# Fitting a minibinder to a Corynebacterium regulator

The starting design is an 86-residue minibinder that lays several strands and a long loop against its target, a putative bacterial sensory transduction regulator from Corynebacterium. None of these binders has been made or tested, so structures and outcomes alike are computed.

Target: MSTEFPLVTPERLTHILAGYGVVPEIDGDYLAAELDGLFLLMQIQAPQVMRMAVIRENVPIAAERFPELEAWSGFSNRMSMFGKTVVGSDADSGVFVRRDCAFPIRNGASDEQLQEWIDAGFESAFELFDALRFDLNLP

Starting design: MKLRLNLDDFEVIKDDFEDDFFDDLLIPEIFYDGKLIATVIVFDNDDEDFEEVEIFVPNDDGEFKFGSSFISEDGEIVVEIPLPLR

Computed backbone of the complex, before any changes:
């Protein structure tokens, strides 16, 4: 079975993201974009992996509830079948929740494969953010 | 087919974006009879009793489909991989 697919490049990812109405900034192997109040960061870490993070910043949760958010993230990760949940806070982002995914690109990827993977990454993040609101009773 | 992952020999792929933004990764490739049957991505997390994983199983065309995994009662990662039928 052949493993030769086209190399994954920022230009190919930009074309696919345009289908979502997303226009990224490219800086070398990184792509960054805003979408509907969220941030997208992608990285082509050649030759082996493409990383994708979808980030919700300024989560409206009181500071004293942060340990509750941390416990929730641990539960989310124990139940996860795909991707990893990261939570934290800093001065620039406030409280943030992030969904990280990674995809194997050593042998390249077809456009259909990249489309499927990016779809899965977004879907995973949106499901996580819906669960965040529901489980922690946030506005 | 169920396989227990042996992670001791795999090279860690370090985050090179900003300090601590992304997790380090392990990317084991699993072969059976000389043929790749799965690529696994393991998110390396030294603060938890378990590791998050993503499983990629190649189809006949060489494109990947998502696979499945679970964590055994011993805390080992077990990957389910379909084998070609005879």
């Amino acid at each position: 079975m052949s493993t030769e697919f086209p190399l994954v490049t920022p230009e190919r990812l930009t074309h696919i993201l345009a289908g979502y109405g997303v226009v990224p900034e490219i800086d070398g192997d990184y792509l960054a974009a805003e979408l509907d109040g969220l941030f997208l960061l992608m990285q082509i870490q050649a030759p082996q992996v493409m990383r994708m993070a979808v980030i919700r910043e300024n989560v409206p949760i009181a500071a004293e509830r942060f340990p509750e958010l941390e416990a929730w993230s641990g539960f989310s990760n124990r139940m996860s079948m795909f991707g990893k949940t990261v939570v934290g806070s800093d001065a620039d982002s406030g409280v943030f929740v992030r969904r990280d995914c990674a995809f194997p690109i050593r042998n390249g990827a077809s456009d259909e494969q990249l489309q499927e993977w990016i779809d899965a990454g977004f879907e995973s993040a949106f499901e996580l953010f819906d669960a965040l609101r529901f489980d922690l009773n946030l506005p | 087919m169920k396989l227990r992952l042996n992670l001791d020999d795999f090279e860690v792929i370090k985050d090179d974006f900003e300090d601590d933004f992304f997790d380090d990764l392990l990317i084991p490739e699993i072969f059976y009879d000389g043929k790749l049957i799965a690529t696994v991505i393991v998110f390396d997390n030294d603060d938890e009793d378990f590791e998050e994983v993503e499983i990629f199983v190649p189809n006949d065309d060489g494109e990947f489909k998502f696979g499945s995994s679970f964590i055994s009662e011993d805390g080992e990662i077990v990957v389910e991989i379909p084998l070609p039928l005879r």

The binder's loop lies over target Tyr30, Leu41 and Arg51, while its strands cover target Phe82 to Lys84 and Asp100 to Pro104. Each mutant is built on the parent, the best design so far. Substituted residues always belong to the binder, and the partners they touch belong to the target.

## Mutant 1

Q: Phe22 rests on Leu41, Arg51 and Asp100, and Glu54 hydrogen-bonds to the Gly83 and Ala102 backbone. True or false: changing phenylalanine 22 to tyrosine and glutamate 54 to lysine would outperform the parent.

A: False, it is predicted to underperform. Tyr22 leaves Leu41 and Asp100, and Lys54 turns to Met81. Either loss could be responsible.

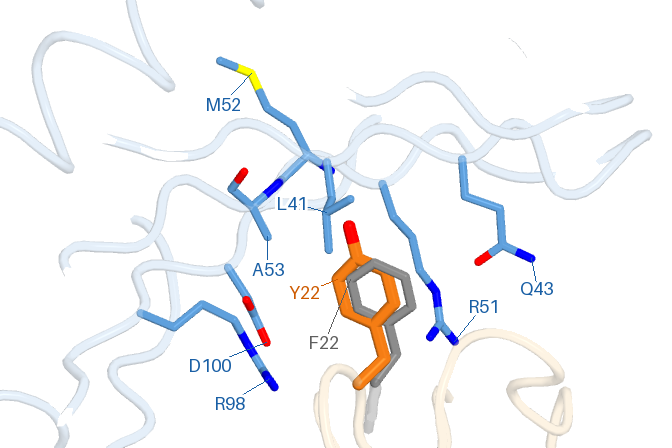
Phenylalanine 22 to tyrosine near Leu41, Arg51 and Ala53, with the old side chain gray, the new one orange and target residues blue. Here and below, any dashes link polar atoms that lie close in one sampled model; the text counts only contacts that most of the models share.

## Mutant 2

Q: Glu29 grazes Arg106, Phe50 touches Asn77 and Arg78, and Glu52 meets Asn77 and Lys84. Is changing glutamate 29 to alanine, phenylalanine 50 to histidine and glutamate 52 to glutamine likely to hurt?

A: No, predicted binding stays about the same, and the parent is kept. Ala29 sits free, while His50 and Gln52 retain their neighbors, which may explain the tie.

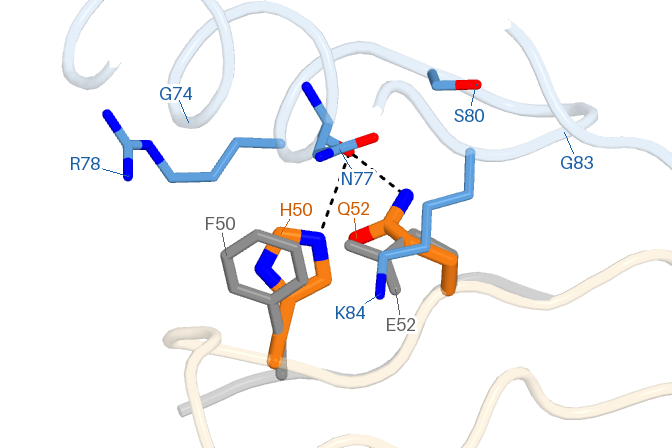
Glutamate 52 to glutamine and phenylalanine 50 to histidine, near Asn77, Arg78 and Lys84.

## Mutant 3

Q: Phe17 lies on Tyr30 and Leu41, and Glu29 skims Arg106. Would changing phenylalanine 17 to leucine and glutamate 29 to glutamine compromise the binder's hold?

A: Unlikely; the modelled hold tightens, and this becomes the parent. Leu17 moves to Gln45, Gln48 and Val49, and binder Asp15 gains a salt bridge to Arg106. Gln29 still makes little contact, so the rearranged loop may be the cause.

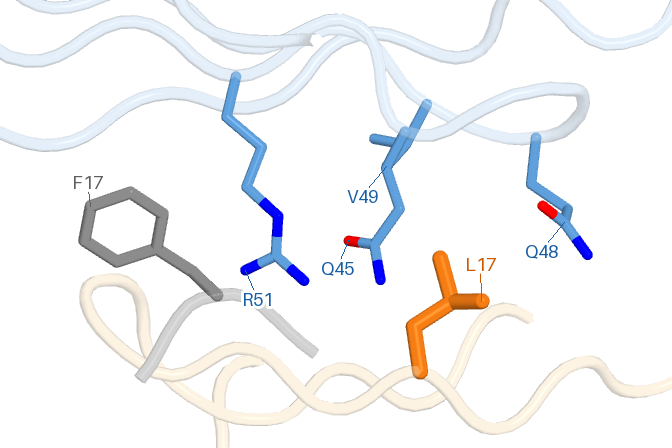
Phenylalanine 17 to leucine near Gln45, Gln48 and Val49, with the old binder laid onto the new pose.

## Mutant 4

Q: Asp23 pairs with Lys84, and Glu54 bonds to the Gly83 and Ala102 backbone. True or false: changing aspartate 23 to glutamate and glutamate 54 to tyrosine would beat the parent.

A: False, predicted binding weakens. Glu23 adds a salt bridge to Arg98, but Tyr54 drops the Gly83 bond, perhaps the greater cost.

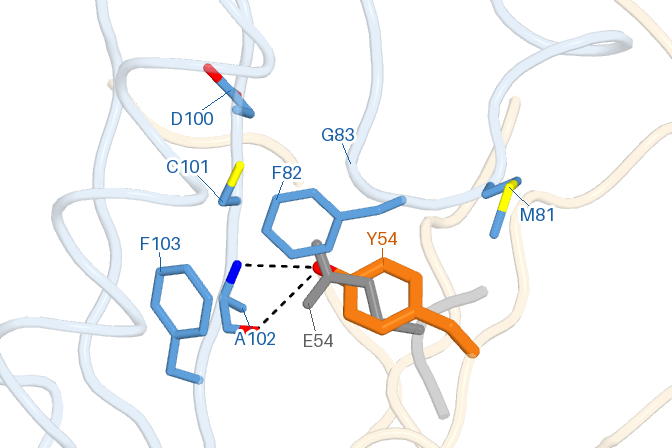
Glutamate 54 to tyrosine near Phe82, Gly83 and Ala102.

## Mutant 5

Q: Gln29 brushes Arg106, Glu52 contacts Asn77 and Lys84, and Phe56 sits against Phe103, Pro104 and Trp117. Is changing glutamine 29 to glutamate, glutamate 52 to lysine and phenylalanine 56 to tyrosine likely to hurt?

A: No, it is predicted to help, and all three carry forward. The restored Glu29 pairs with Arg106, Lys52 bonds to the Asn77 and Ser80 backbone, and Tyr56 to that of Ala102. Lysine and tyrosine can donate hydrogen bonds to exposed carbonyls, a plausible benefit, though no single substitution can be credited.

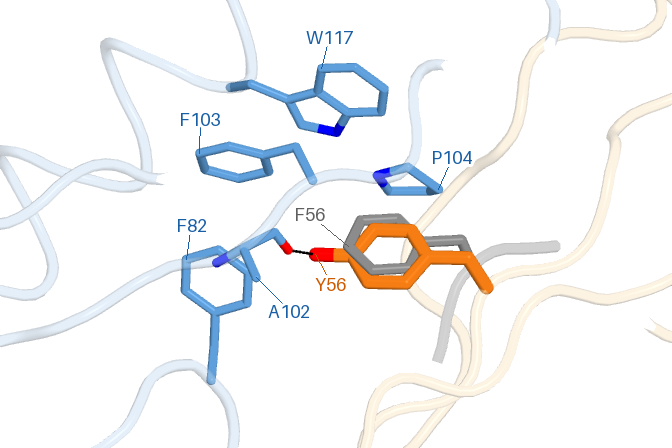
Phenylalanine 56 to tyrosine near Ala102, Pro104 and Trp117.

## Mutant 6

Q: Glu54, Tyr56 and Ser69 bond to the backbone of Gly83, Ala102 and Met81, respectively. Would changing glutamate 54 to valine, tyrosine 56 to threonine and serine 69 to histidine compromise the hold?

A: Yes, the predicted hold loosens. All three hydrogen bonds vanish, and resting Val54 on Phe82 and Thr56 on Pro104 apparently cannot compensate.

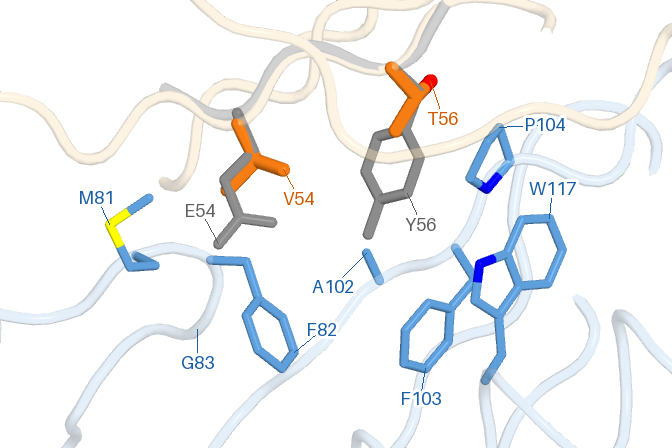
Tyrosine 56 to threonine and glutamate 54 to valine, near Phe82, Gly83 and Pro104.

## Mutant 7

Q: Phe21 lies against Leu41, Ile55 and Arg98, Ile27 touches Val49, and Phe64 skims the Pro104 area. True or false: changing phenylalanine 21 to tyrosine, isoleucine 27 to tyrosine and phenylalanine 64 to glutamate would outperform the parent.

A: False, it is expected to fall short. Tyr21 trades Ile55 for Tyr30, and Tyr27 and Glu64 both reach Pro104. Added polarity may suit these greasy patches poorly.

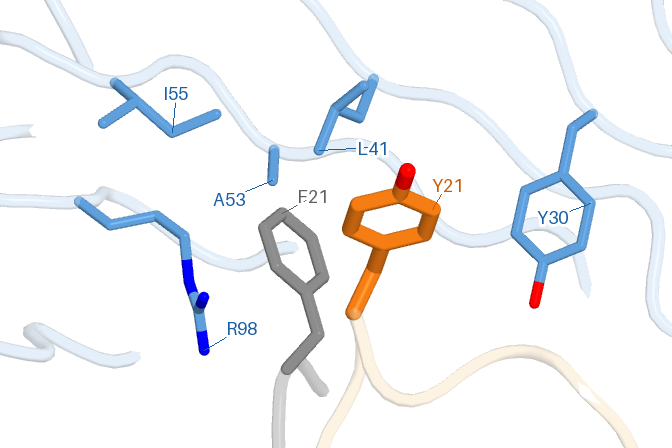
Phenylalanine 21 to tyrosine near Tyr30, Leu41 and Ile55.

## Mutant 8

Q: Glu54 bonds to Gly83, while Glu63 touches Phe5 and bonds to Ser110. Is changing glutamate 54 to arginine and glutamate 63 to glycine likely to hurt?

A: Yes, predicted binding falls sharply. Arg54 turns to Met81, and Gly63 loses Ser110. Arginine's side chain cannot accept a hydrogen bond from a backbone NH, which probably contributes.

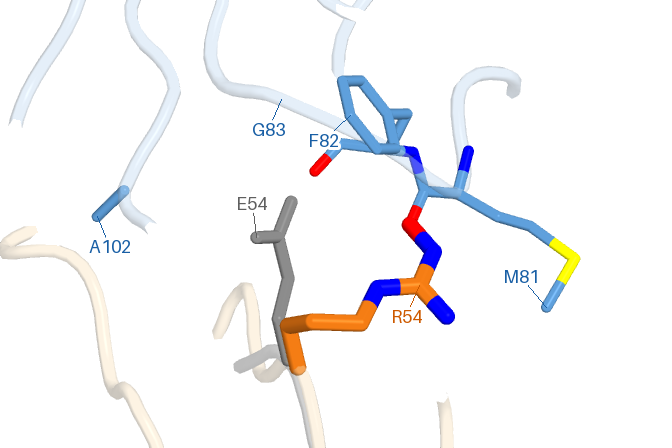
Glutamate 54 to arginine near Met81, Phe82 and Gly83.

## Mutant 9

Q: Glu63 contacts Phe5 and Ser110, and Phe66 leans on Phe82. Would changing glutamate 63 to tyrosine and phenylalanine 66 to leucine compromise the hold?

A: Yes, the computed hold weakens. Tyr63 finds Pro104, Asn107 and Trp117, but Leu66 has no lasting partner. Binder Tyr56 also loses its Ala102 bond, and binder Lys65 its salt bridge to Glu116. These losses seem to outweigh the gains.

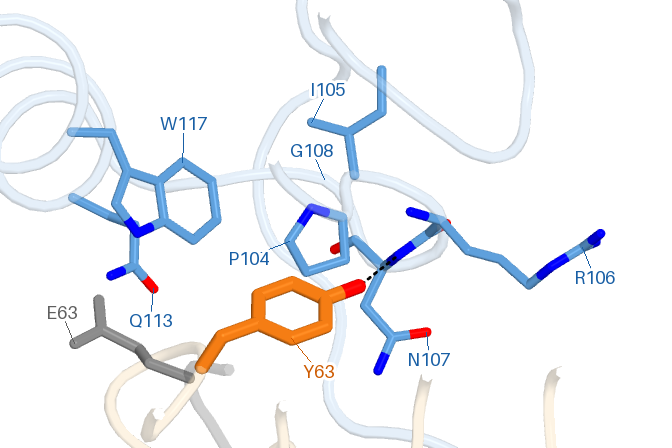
Glutamate 63 to tyrosine near Pro104, Asn107 and Trp117.

## Mutant 10

Q: Glu54 bonds to Gly83, Phe64 grazes the Trp117 area, and Phe66 meets Phe82. True or false: changing glutamate 54 to lysine, phenylalanine 64 to isoleucine and phenylalanine 66 to leucine would beat the parent.

A: False, it is predicted to do far worse. Ile64 settles on Trp117, but Lys54 swaps Gly83 for Met81 and Leu66 leaves Phe82. The charge reversal and lost ring contact may compound each other.

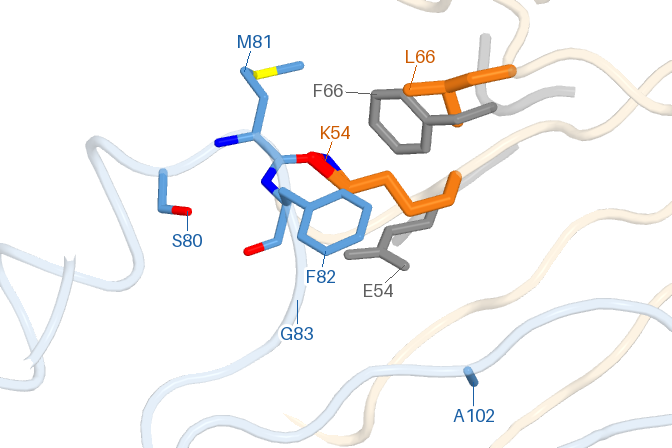
Glutamate 54 to lysine and phenylalanine 66 to leucine, near Met81, Phe82 and Gly83.

## Mutant 11

Q: Leu25 nestles against Val49 and Arg51, and Glu29 pairs with Arg106. Is changing leucine 25 to tryptophan and glutamate 29 to tyrosine likely to hurt?

A: Yes, the modelled interaction suffers. Trp25 leaves Val49 for Asp100 and Ala102, and Tyr29 touches Arg106 without a salt bridge. Extra bulk or lost charge could be the reason.

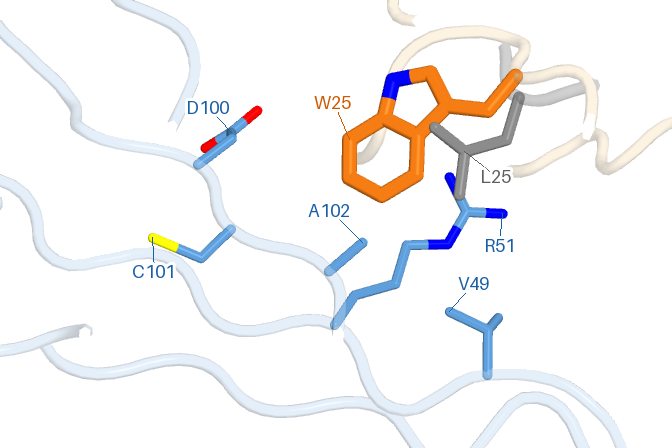
Leucine 25 to tryptophan near Val49, Arg51 and Asp100.

## Mutant 12

Q: Leu17 has no stable partner in this parent, and Lys52 bonds to the Asn77 and Ser80 backbone. Would changing leucine 17 to isoleucine and lysine 52 to arginine compromise the hold?

A: Unlikely; the predicted hold is about equal, and the parent stays. Ile17 touches Gln45 and Gln48. Arg52 bonds to the Ser80 and Gly83 backbone, apparently doing much the same job as lysine.

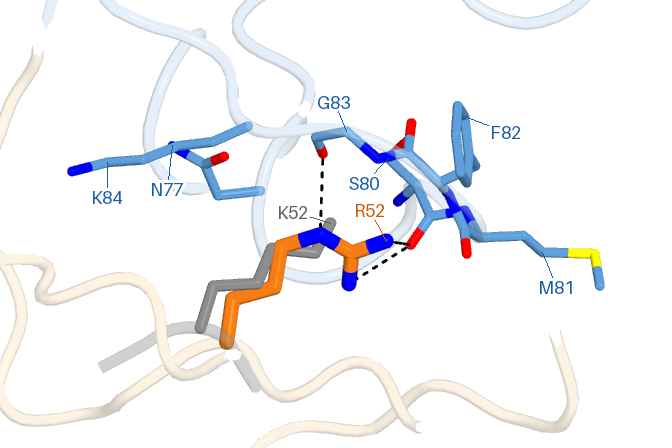
Lysine 52 to arginine near Asn77, Ser80 and Gly83.

## Mutant 13

Q: Ile41 and Phe43 cover Ala102, and Phe43 and Lys52 touch Lys84. True or false: changing isoleucine 41 to aspartate, phenylalanine 43 to alanine and lysine 52 to tyrosine would outperform the parent.

A: False, predicted binding is far weaker, and the binder shifts position. All three new residues contact Lys84, Asp41 through a salt bridge, but none covers Ala102. Stripping hydrophobic bulk from the interface is a likely cause.

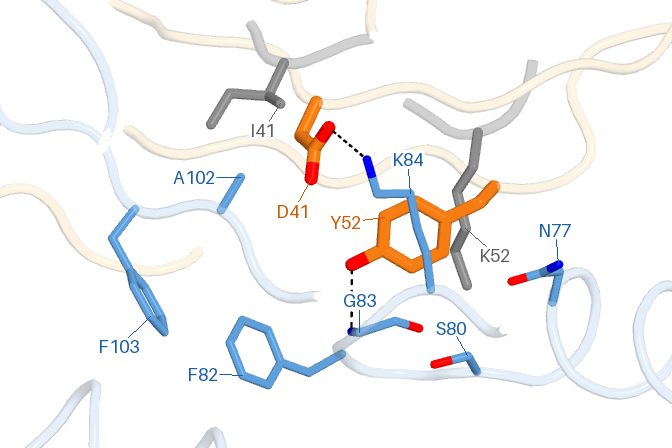
Lysine 52 to tyrosine and isoleucine 41 to aspartate, near Asn77, Lys84 and Ala102.

## Mutant 14

Q: Phe22 fills the patch around Leu41, Arg51 and Ala53, Asp23 pairs with Lys84, and Glu29 with Arg106. Is changing phenylalanine 22 to glutamine, aspartate 23 to tyrosine and glutamate 29 to glutamine likely to hurt?

A: Yes, weaker binding is expected. Gln22 moves to Val86, Tyr23 bonds to Arg51 and Asp100, and Gln29 to Arg106. These contacts probably cannot replace a packed ring and two salt bridges.

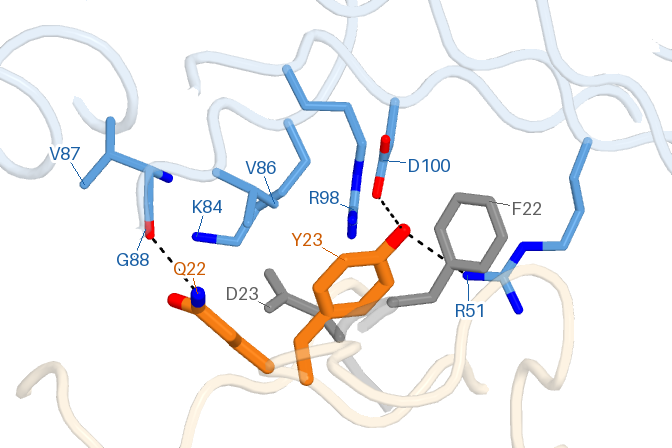
Phenylalanine 22 to glutamine and aspartate 23 to tyrosine near Arg51, Lys84 and Val86, with the old binder laid onto the new pose.

## Mutant 15

Q: Leu36 hardly reaches Asn107, and Glu54 bonds to Gly83. Would changing leucine 36 to glutamine and glutamate 54 to arginine compromise the hold?

A: Yes, the predicted hold weakens greatly. Gln36 bonds to Asn107, but Arg54 leaves Gly83 for Ser80 and Met81, and binder Tyr56 and Phe66 lose their aromatic partners. A long cation at 54 again looks disruptive.

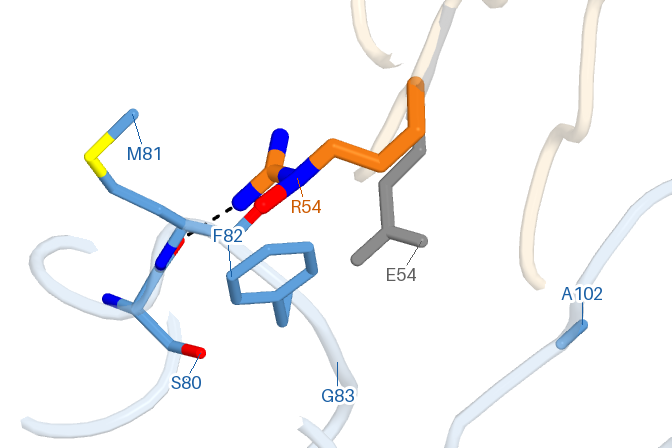
Glutamate 54 to arginine near Ser80, Met81 and Gly83.

## Mutant 16

Q: Phe22 touches Leu41, Gln43, Arg51, Ala53 and Asp100, and Glu54 bonds to Gly83. True or false: changing phenylalanine 22 to methionine and glutamate 54 to aspartate would beat the parent.

A: False, it is predicted to underperform. Met22 misses Gln43 and Asp100, while Asp54 keeps the Gly83 bond. Shape and reach may matter even when the chemistry is similar.

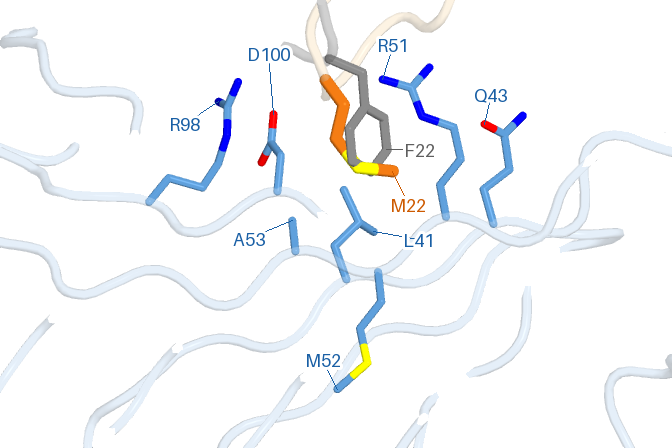
Phenylalanine 22 to methionine near Leu41, Gln43 and Arg51.

## Mutant 17

Q: Neither Asp15 nor Asp20 touches the target consistently in this parent. Is changing aspartate 15 to serine and aspartate 20 to lysine likely to hurt?

A: No, it is predicted to help, and both are kept. Ser15 bonds to Tyr30 and Gln43. Lys20 pairs with Glu57, bonds to Ser93 and lies along Phe96. The gain plausibly comes from giving idle positions in an acidic loop complementary partners.

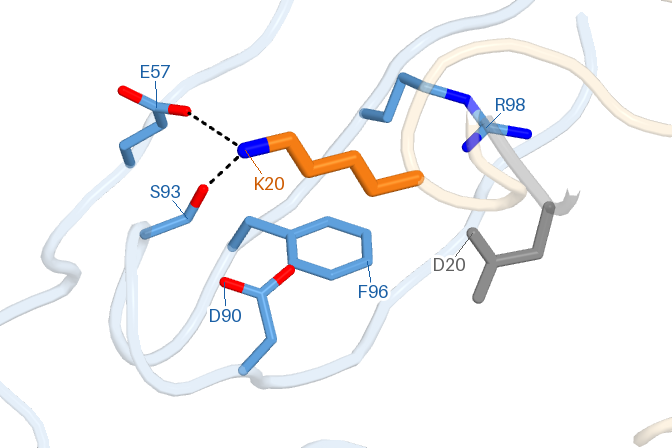
Aspartate 20 to lysine near Glu57, Ser93 and Phe96, with the old binder laid onto the new pose.

## What this target wants

Mutant 17 is the best design overall, with a confidently modelled interface and far better predicted binding than the start. It carries Ser15, Leu17, Lys20, Lys52 and Tyr56.

Final design: MKLRLNLDDFEVIKSDLEDKFFDDLLIPEIFYDGKLIATVIVFDNDDEDFEKVEIYVPNDDGEFKFGSSFISEDGEIVVEIPLPLR

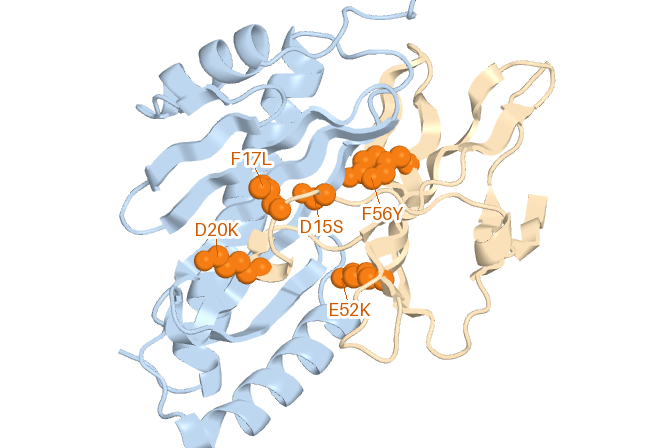
The final complex, with the target pale blue, the binder pale orange and side chains that differ from the start as orange spheres.

Because substitutions always come in groups, individual preferences are inferences. The predictions favor hydrophobic binder side chains: Phe21 and Phe22 around target Leu41, Leu25 on target Val49, Ile41 and Phe43 over target Ala102, and Phe66 against target Phe82.

They also favor hydrogen bonds to the target's exposed backbone, through glutamate at binder position 54, lysine or arginine at 52 and tyrosine at 56. Elsewhere, binder Ser15 supplies a small polar group, and binder Lys20, Asp23 and Glu29 match the charges of target Glu57, Lys84 and Arg106.

The predictions argue against shrinking the hydrophobic anchors or making them polar, and against replacing binder Glu54. Every mutant lacking it is predicted to bind less well, often far less when lysine or arginine takes its place.